A valine on one of the target's helices sits amid a hydrophobic patch, with charged side chains around the rim. The target is a BMC domain-containing protein from Veillonella, possibly just one domain of it, and the binder is a 94-residue minibinder. Every structure and outcome here is computed, with no affinity measurements behind them.

Target sequence: MDYRIIKAPTAGVSSILQRRIDMSAKLDVKSFEAIGLMQGKLCDMVFAADIAEKASGVTVVDVRGNCPQNLVMIAVFGDTASVETAMKKISEEIEHQKVIFRANPK

Starting binder: SEEDENLSEEELFEKMHELLRKLVKDPDNEEYFKEFVEAIVVYMKKYGEEEANHQLFKVAMKLSKELKDEESYARMLKVLERAMEKAQEIAENQ

Modelled complex:
């Protein structure tokens, strides 16, 4: 699963993401050092968000935008080290689950 | 269904949440599955596919906090995958 990390995001990037997050989250995007972004199928993103919620030092939310193919984007916020650790673990766990399914095709 | 079309957005959310919970406990129940897919399709029709995806993400995250074990969680994900595939088929075939 591919992901992107934005380190020290510009005010413009922070503003774009702030507008695409539900106001009920009460999240100040510009207060974070780093932003991890991942997009995928709904089930993969629920799994990814669960891992992020269990990780230390990060906050995860879904991001609205343009997902015309049943895709969901999540954003993971925190300091740089915490975001890097969380995104790597998410990517590894999703790939691990796919390997298990291939080994047991039923 | 016609009854689903009369529900508010909040009522549809709660219906999808309750049906997903029931399906986690009884994943082979074809009646609950049909009702769940129909509610999703109505949501897509009224509010669009993107908003339906976000609402189902929220429904799943809310239910996941109630689940006690990895098997129930795995069942939830499998039901969601099946339901979204079916709802997409219905939307594409109009």

That valine is the target's Val46. The binder meets it with helices 4 and 5, the former supplying Phe57, Ala60 and Met61 and the latter Tyr73 and Leu77. Each trial alters the incumbent, the best design so far, and is judged against it.

What happens with p.Glu51Trp, p.Leu56Met, p.Met76Tyr and p.Leu77Thr? The set is predicted to destabilize the complex, and no reliable binding pose emerges. The changes remove Glu51's salt bridge to the target's Arg64 and put a small polar residue where Leu77 covered the target's Val46. Either could matter, as could the altered side chains at 56 and 76, which only grazed the target before.

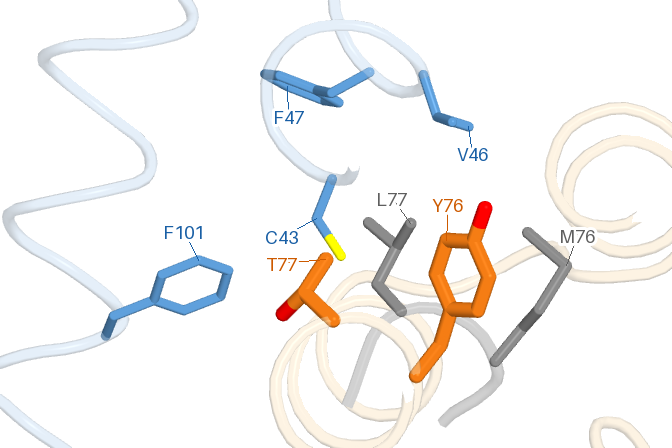
Changes p.Leu77Thr and p.Met76Tyr near target Cys43, Val46 and Phe47, with old side chains gray, new ones orange and target residues blue. Dashes in these pictures mark polar contacts in a single prediction; the description keeps to bonds found in a majority of the models.

How do p.Glu51Asp, p.His54Ile, p.Lys65Gly and p.Leu77Arg fare? They come out behind in the prediction, also without a trustworthy pose. Isoleucine cannot keep His54's hydrogen bond to the target's Asp62, glycine cannot keep Lys65's salt bridge to its Glu53, and arginine brings charge to the hydrophobic patch.

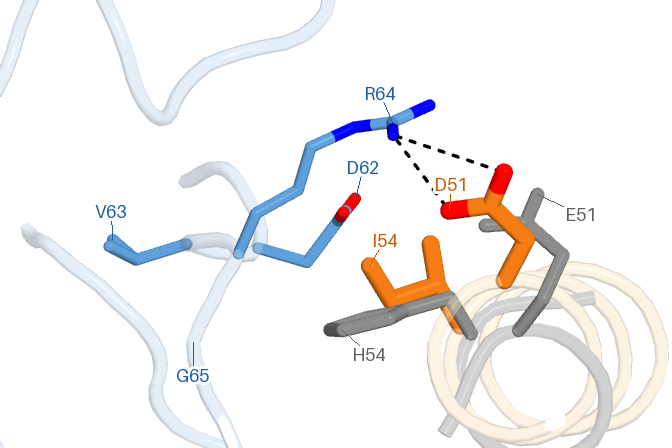
Changes p.His54Ile and p.Glu51Asp beside target Asp62 and Arg64.

What about p.Lys65Arg, p.Ala74Met and p.Lys78Arg? This is a predicted gain, and the variant becomes the incumbent. Arg65 preserves the salt bridge to the target's Glu53. On helix 5, positions 74 and 78 previously made no steady contact; now both reach the target's Phe101, as does Glu81, and Met74 also touches its Gln97. The wider footprint may explain the gain.

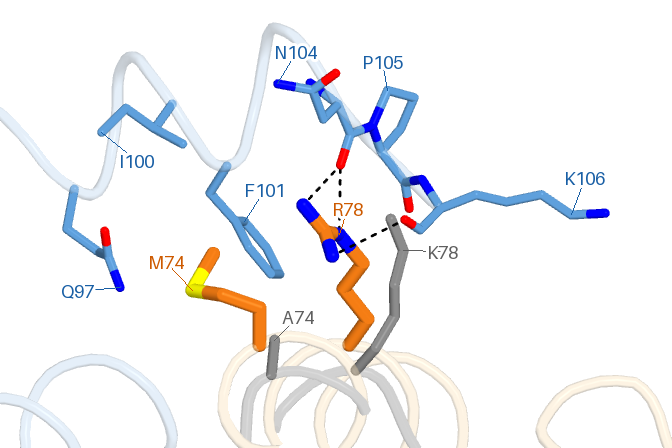
Changes p.Lys78Arg and p.Ala74Met near target Gln97 and Phe101.

Where do p.Glu50Ile, p.Leu56Ile and p.Phe57Asp lead? They bring a large predicted loss, with no dependable pose. The binder's Phe57 had nestled among the target's Leu42, Met45, Val46, Ala49, Val72 and Ile74, next to Asp62. Burying a carboxylate there is probably costly, though Glu50's hydrogen bond to the backbone of target Gly65 is sacrificed too.

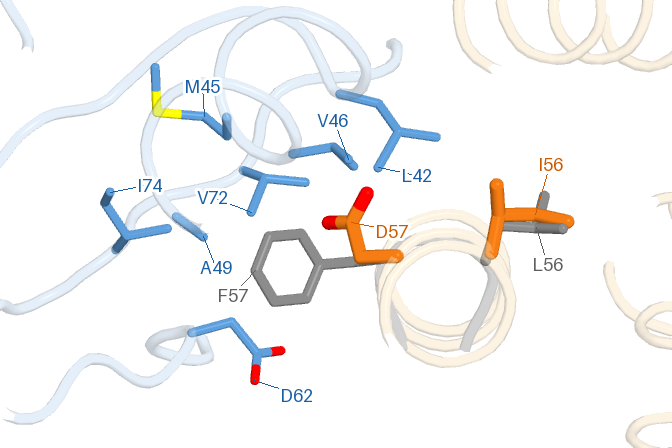
Changes p.Phe57Asp and p.Leu56Ile, laid onto the earlier design's pose, near target Leu42, Met45 and Val46.

What does p.Glu49Asp do alone? It is predicted to be harmless but no improvement, so the incumbent stays. Glu49 only brushed the target's Gln69, and the shorter aspartate has no steady partner, suggesting that this contact matters little.

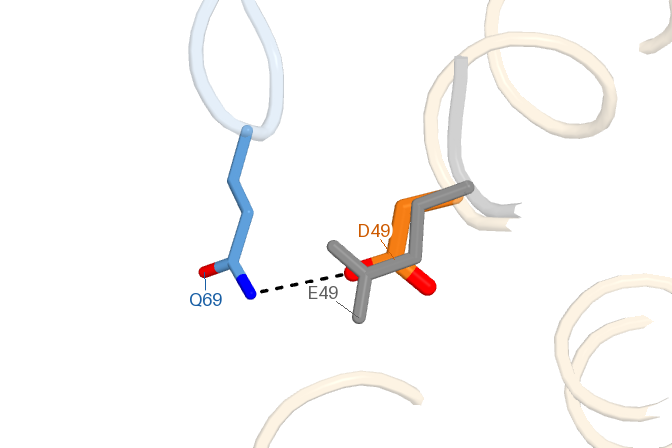
Change p.Glu49Asp beside target Gln69.

And p.Tyr73Phe? The variant is expected to be a much stronger binder and is carried forward. The ring still rests against the target's Phe47 and Asp50 and now reaches Val46, although the binder's Glu81 slips off Phe101. Only a hydroxyl has gone, so perhaps the ring settles more easily into the patch without a polar group to accommodate.

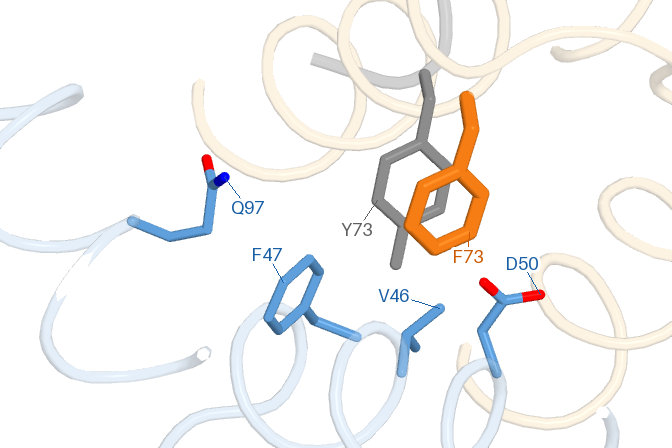
Change p.Tyr73Phe among target Val46, Phe47 and Asp50.

What comes of p.Tyr32Leu, p.Asn53His, p.His54Arg and p.Ser64Arg? Together they are predicted to stabilize the complex, giving a new incumbent. On helix 4, His53 adds a hydrogen bond to the target's Asn70, Arg54 forms salt bridges with its Asp22 and Asp62, and the binder's Arg64 pairs with Asp50, which serine hardly touched. Position 32 stays clear of the target.

The binder's Lys58 and Glu70 also gain salt bridges, to target Asp62 and Lys54 respectively, while Glu51 loses its own. Better charge pairing plausibly outweighs the like charges brought close, but no single change can claim the credit.

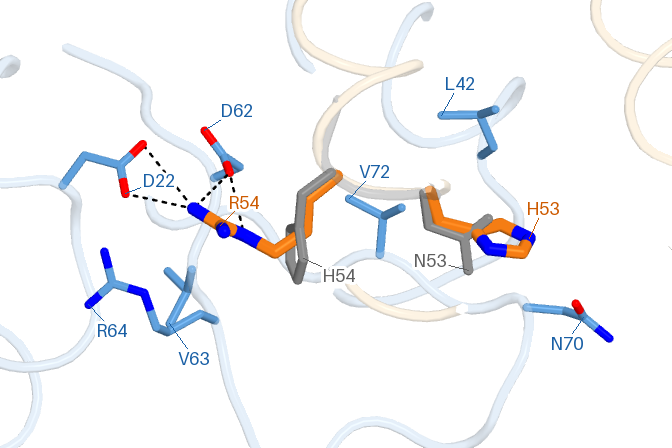
Changes p.His54Arg and p.Asn53His near target Asp22, Asp62 and Asn70.

How does the design respond to p.Leu56Ala, p.Arg65Glu and p.Leu80Met? The combination is predicted to be harmful. Ala56 touches the target's Leu42, and Met80 retains leucine's contacts with Leu42 and Cys43. The likelier trouble is charge reversal at 65, which ends the salt bridge to target Glu53; the binder's Glu70 also loses its bridge.

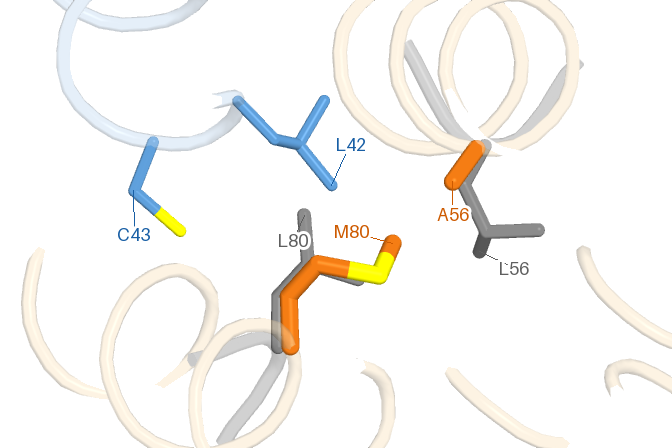
Changes p.Leu80Met and p.Leu56Ala beside target Leu42 and Cys43.

What if the changes are p.Leu56Phe, p.Glu70Ile and p.Met74Gln? A weaker binder is expected. Phe56 now leans on the target's Leu42, but Ile70 cannot pair with its Lys54, and Gln74 leaves Phe101 and only skims Gln97. The added packing apparently fails to compensate.

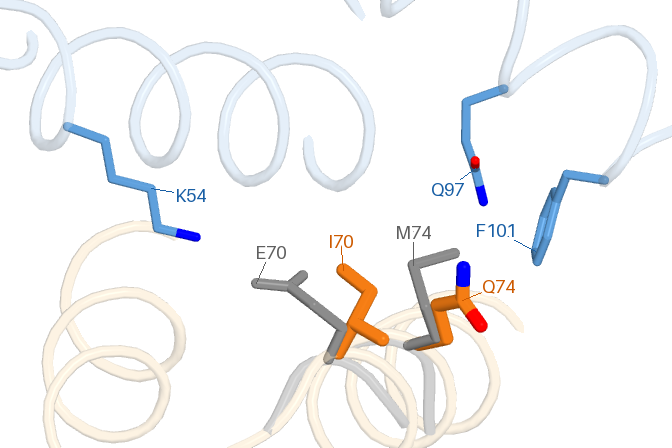
Changes p.Met74Gln and p.Glu70Ile near target Lys54, Gln97 and Phe101.

What follows from p.Arg65Gln, p.Glu70Asp and p.Leu77Ile? The prediction puts this variant behind. Asp70 keeps the bridge to target Lys54, and Ile77 keeps leucine's contacts with Cys43, Val46 and Phe47 while adding Phe101. Neutral Gln65, however, lets go of the target's Glu53, again hinting that a positive charge is useful there.

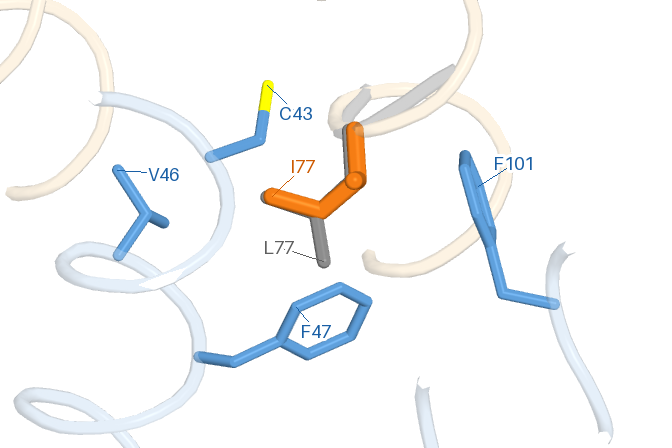
Change p.Leu77Ile among target Cys43, Val46, Phe47 and Phe101.

How about p.Arg64His, p.Leu77Ser, p.Leu80Ser and p.Gln88His? They are predicted to destabilize the complex severely. His64 offers the target's Asp50 a hydrogen bond in place of a salt bridge, and His88 loses a marginal contact. The serines keep some contact with target Cys43 but abandon Leu42, Val46 and Phe47, probably being too small and polar to cover them.

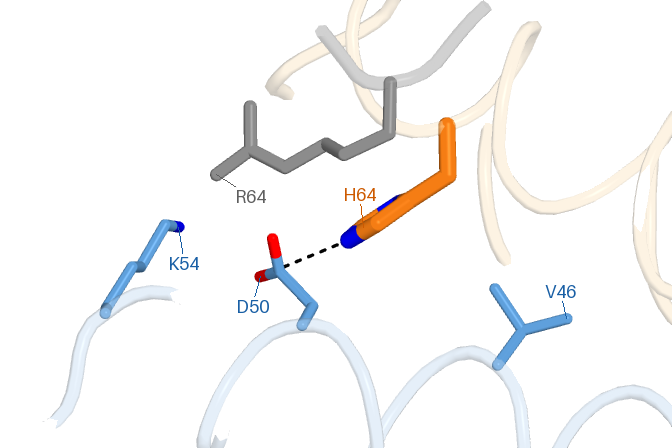
Change p.Arg64His near target Val46, Asp50 and Lys54.

What do p.Glu50Tyr, p.Phe57Asp, p.Met61Gln and p.Glu70Thr produce? The predicted loss is large, and no credible pose remains. Aspartate again replaces the central ring, while glutamine puts a polar group where Met61 covered the target's Val46 and Ala49. The glutamates that bonded to its Gly65 and Lys54 are gone too, so the blame cannot be divided.

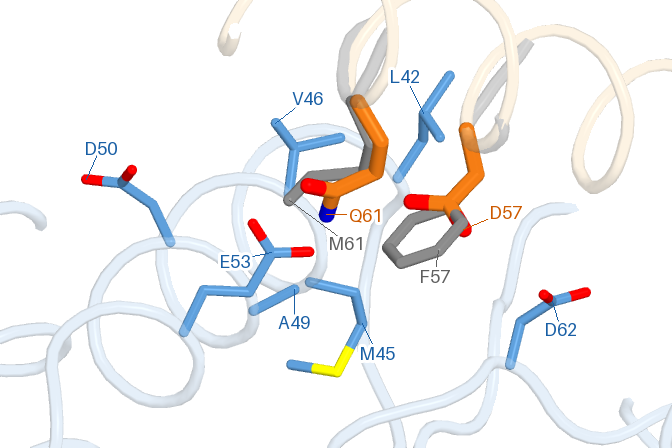
Changes p.Phe57Asp and p.Met61Gln, laid onto the earlier design's pose, near target Val46, Ala49 and Asp62.

Where do p.Glu50Arg, p.His53Tyr, p.Phe57Leu and p.Met74Val leave the design? It falls behind in the prediction. Leu57 still touches the target's Met45, Val46 and Asp62 but misses Leu42, Ala49, Val72 and Ile74, suggesting that it underfills the pocket. Arg50 switches its hydrogen bond to target Asn66, Tyr53 makes none to Asn70, and Val74 scarcely reaches Phe101.

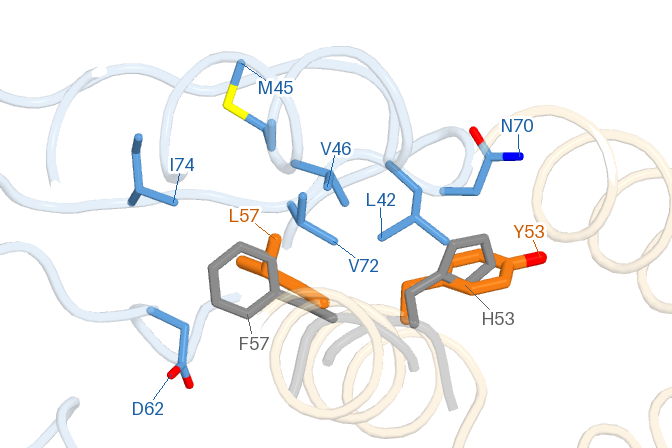
Changes p.Phe57Leu and p.His53Tyr near target Met45, Val46 and Asn70.

What is the effect of p.Arg64Glu, p.Phe73Val, p.Glu81Pro and p.Gln88Leu? They are predicted to be very harmful, leaving the pose uncertain. Glu64 would set a negative charge against the target's Asp50, Val73 lacks the ring that covered its Val46 and Phe47, and proline may distort helix 5.

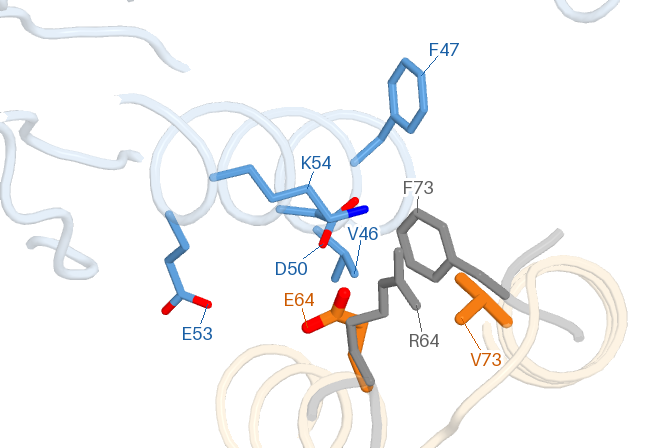
Changes p.Arg64Glu and p.Phe73Val near target Val46, Phe47 and Asp50.

What happens with p.His53Val, p.Met74Thr, p.Arg78Val and p.Met84Leu? The prediction is about level, and the incumbent stays. Val53 gives up the hydrogen bond to target Asn70 but gains contact with Leu42, which Leu84 touches as methionine did. Positions 74 and 78 both leave the target's Phe101. Either those contacts are dispensable, or new ones, including the binder's Gln88 bonding to Asn70, offset them.

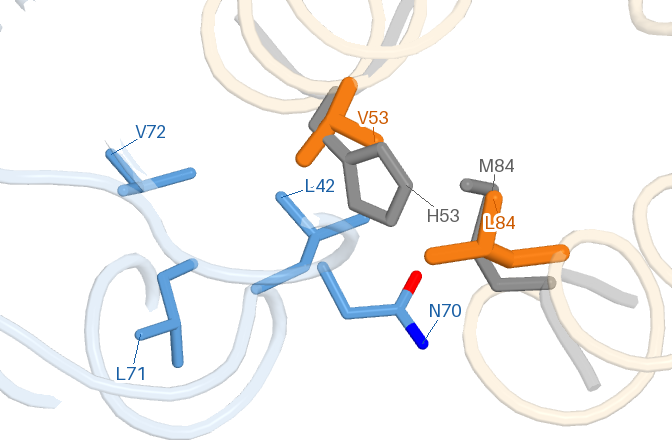
Changes p.His53Val and p.Met84Leu beside target Leu42 and Asn70.

How do p.His53Arg, p.Arg64Tyr, p.Glu70Asp and p.Arg78Leu perform? This variant is expected to be a far weaker binder. Arg53 finds hydrogen bonds to the target backbone at Cys67 and Leu71, but Tyr64 makes only a hydrogen bond, not a salt bridge, to Asp50. Asp70 and Leu78 hardly reach target Lys54 and Phe101, and the binder's Leu80 loses its packing. The missing charge pairs are plausible causes.

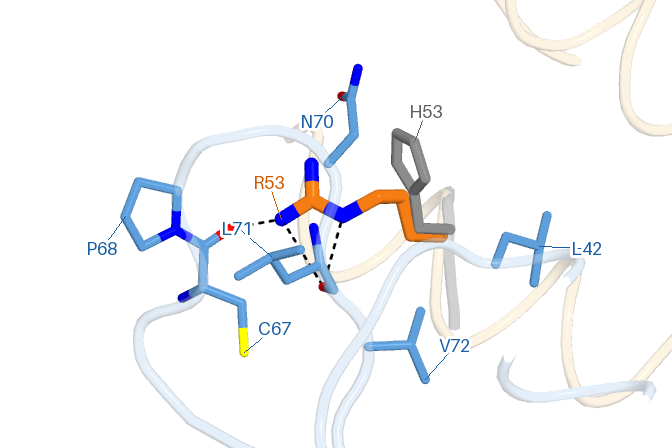
Change p.His53Arg near target Cys67, Asn70 and Leu71.

What about p.Phe73Ile, p.Arg78Leu and p.Met84Gln? The result is a predicted loss. Leu78 and Gln84 maintain contact with the target's Phe101 and Leu42 respectively, but Ile73 withdraws from Val46 and Phe47, and the binder's Glu70 loses its bridge. Hydrophobicity alone seems insufficient at 73, where a ring's shape and reach may count.

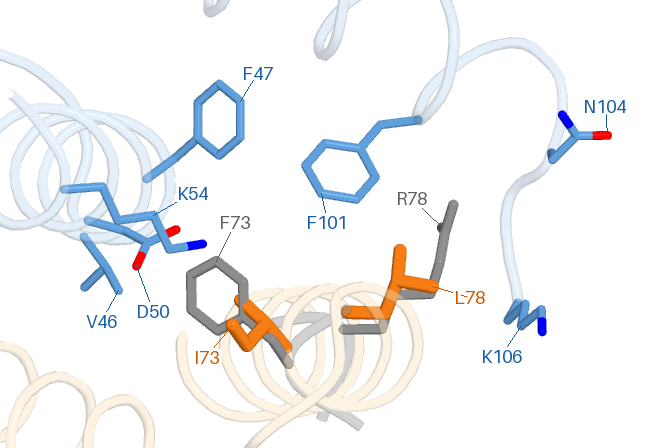
Changes p.Arg78Leu and p.Phe73Ile near target Val46, Phe47 and Phe101.

What does p.Arg64Val do by itself? It comes out far behind in the prediction. Valine only grazes the target's Val46 and Asp50, so the salt bridge disappears, along with the one between binder Glu70 and target Lys54. This isolated change suggests that arginine supports a small network of charges, consistent with the losses seen whenever it is replaced.

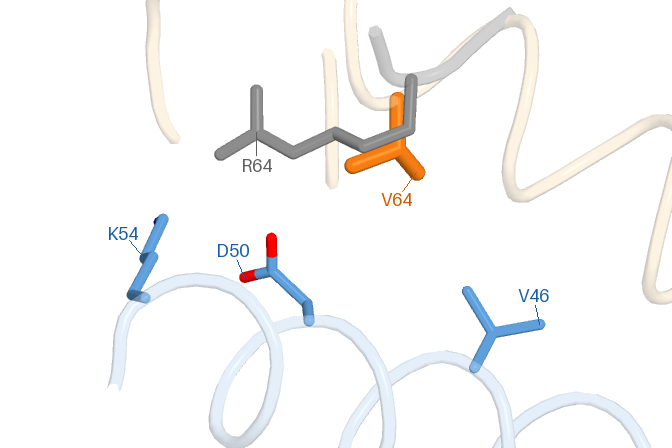
Change p.Arg64Val near target Val46, Asp50 and Lys54.

The best design overall carries p.Tyr32Leu, p.Asn53His, p.His54Arg, p.Ser64Arg, p.Lys65Arg, p.Tyr73Phe, p.Ala74Met and p.Lys78Arg. It is expected to be a much stronger binder than the start, and its interface is modelled with confidence.

Final binder: SEEDENLSEEELFEKMHELLRKLVKDPDNEELFKEFVEAIVVYMKKYGEEEAHRQLFKVAMKLRRELKDEESFMRMLRVLERAMEKAQEIAENQ

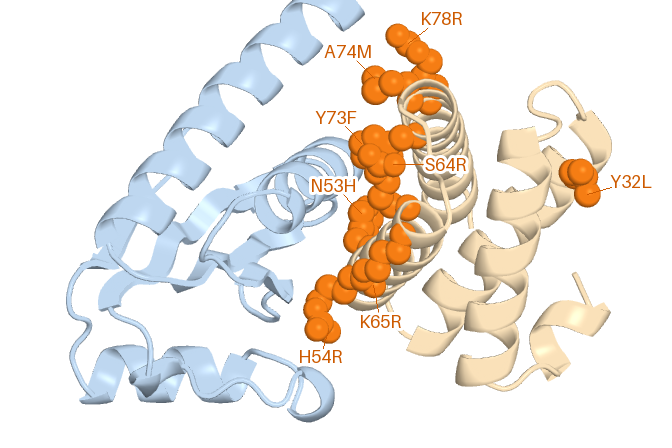
The whole final complex, with the target pale blue, the binder pale orange and side chains that differ from the start as orange spheres.

For this target, the predictions favor a well-filled hydrophobic center. That means phenylalanine at binder position 57 for the pocket around the target's Met45 and Val46, phenylalanine at 73 against its Val46 and Phe47, and sizeable nonpolar side chains at 61, 77 and 80.

At the rim they favor complementary charges: arginine at binder position 64 for target Asp50, a positive residue at 65 for Glu53, positive residues at 54 and 58 for Asp22 and Asp62, and glutamate at 70 for Lys54. Single changes support only the choices at 64 and 73; the rest are inferred from contacts and grouped changes. Binder positions 49, 53, 74, 78 and 84 appear more forgiving.

The predictions argue against charged or small polar residues in the hydrophobic patch, against shrinking either central ring, and against removing or reversing the positive charges that face the target's Asp50 and Glu53.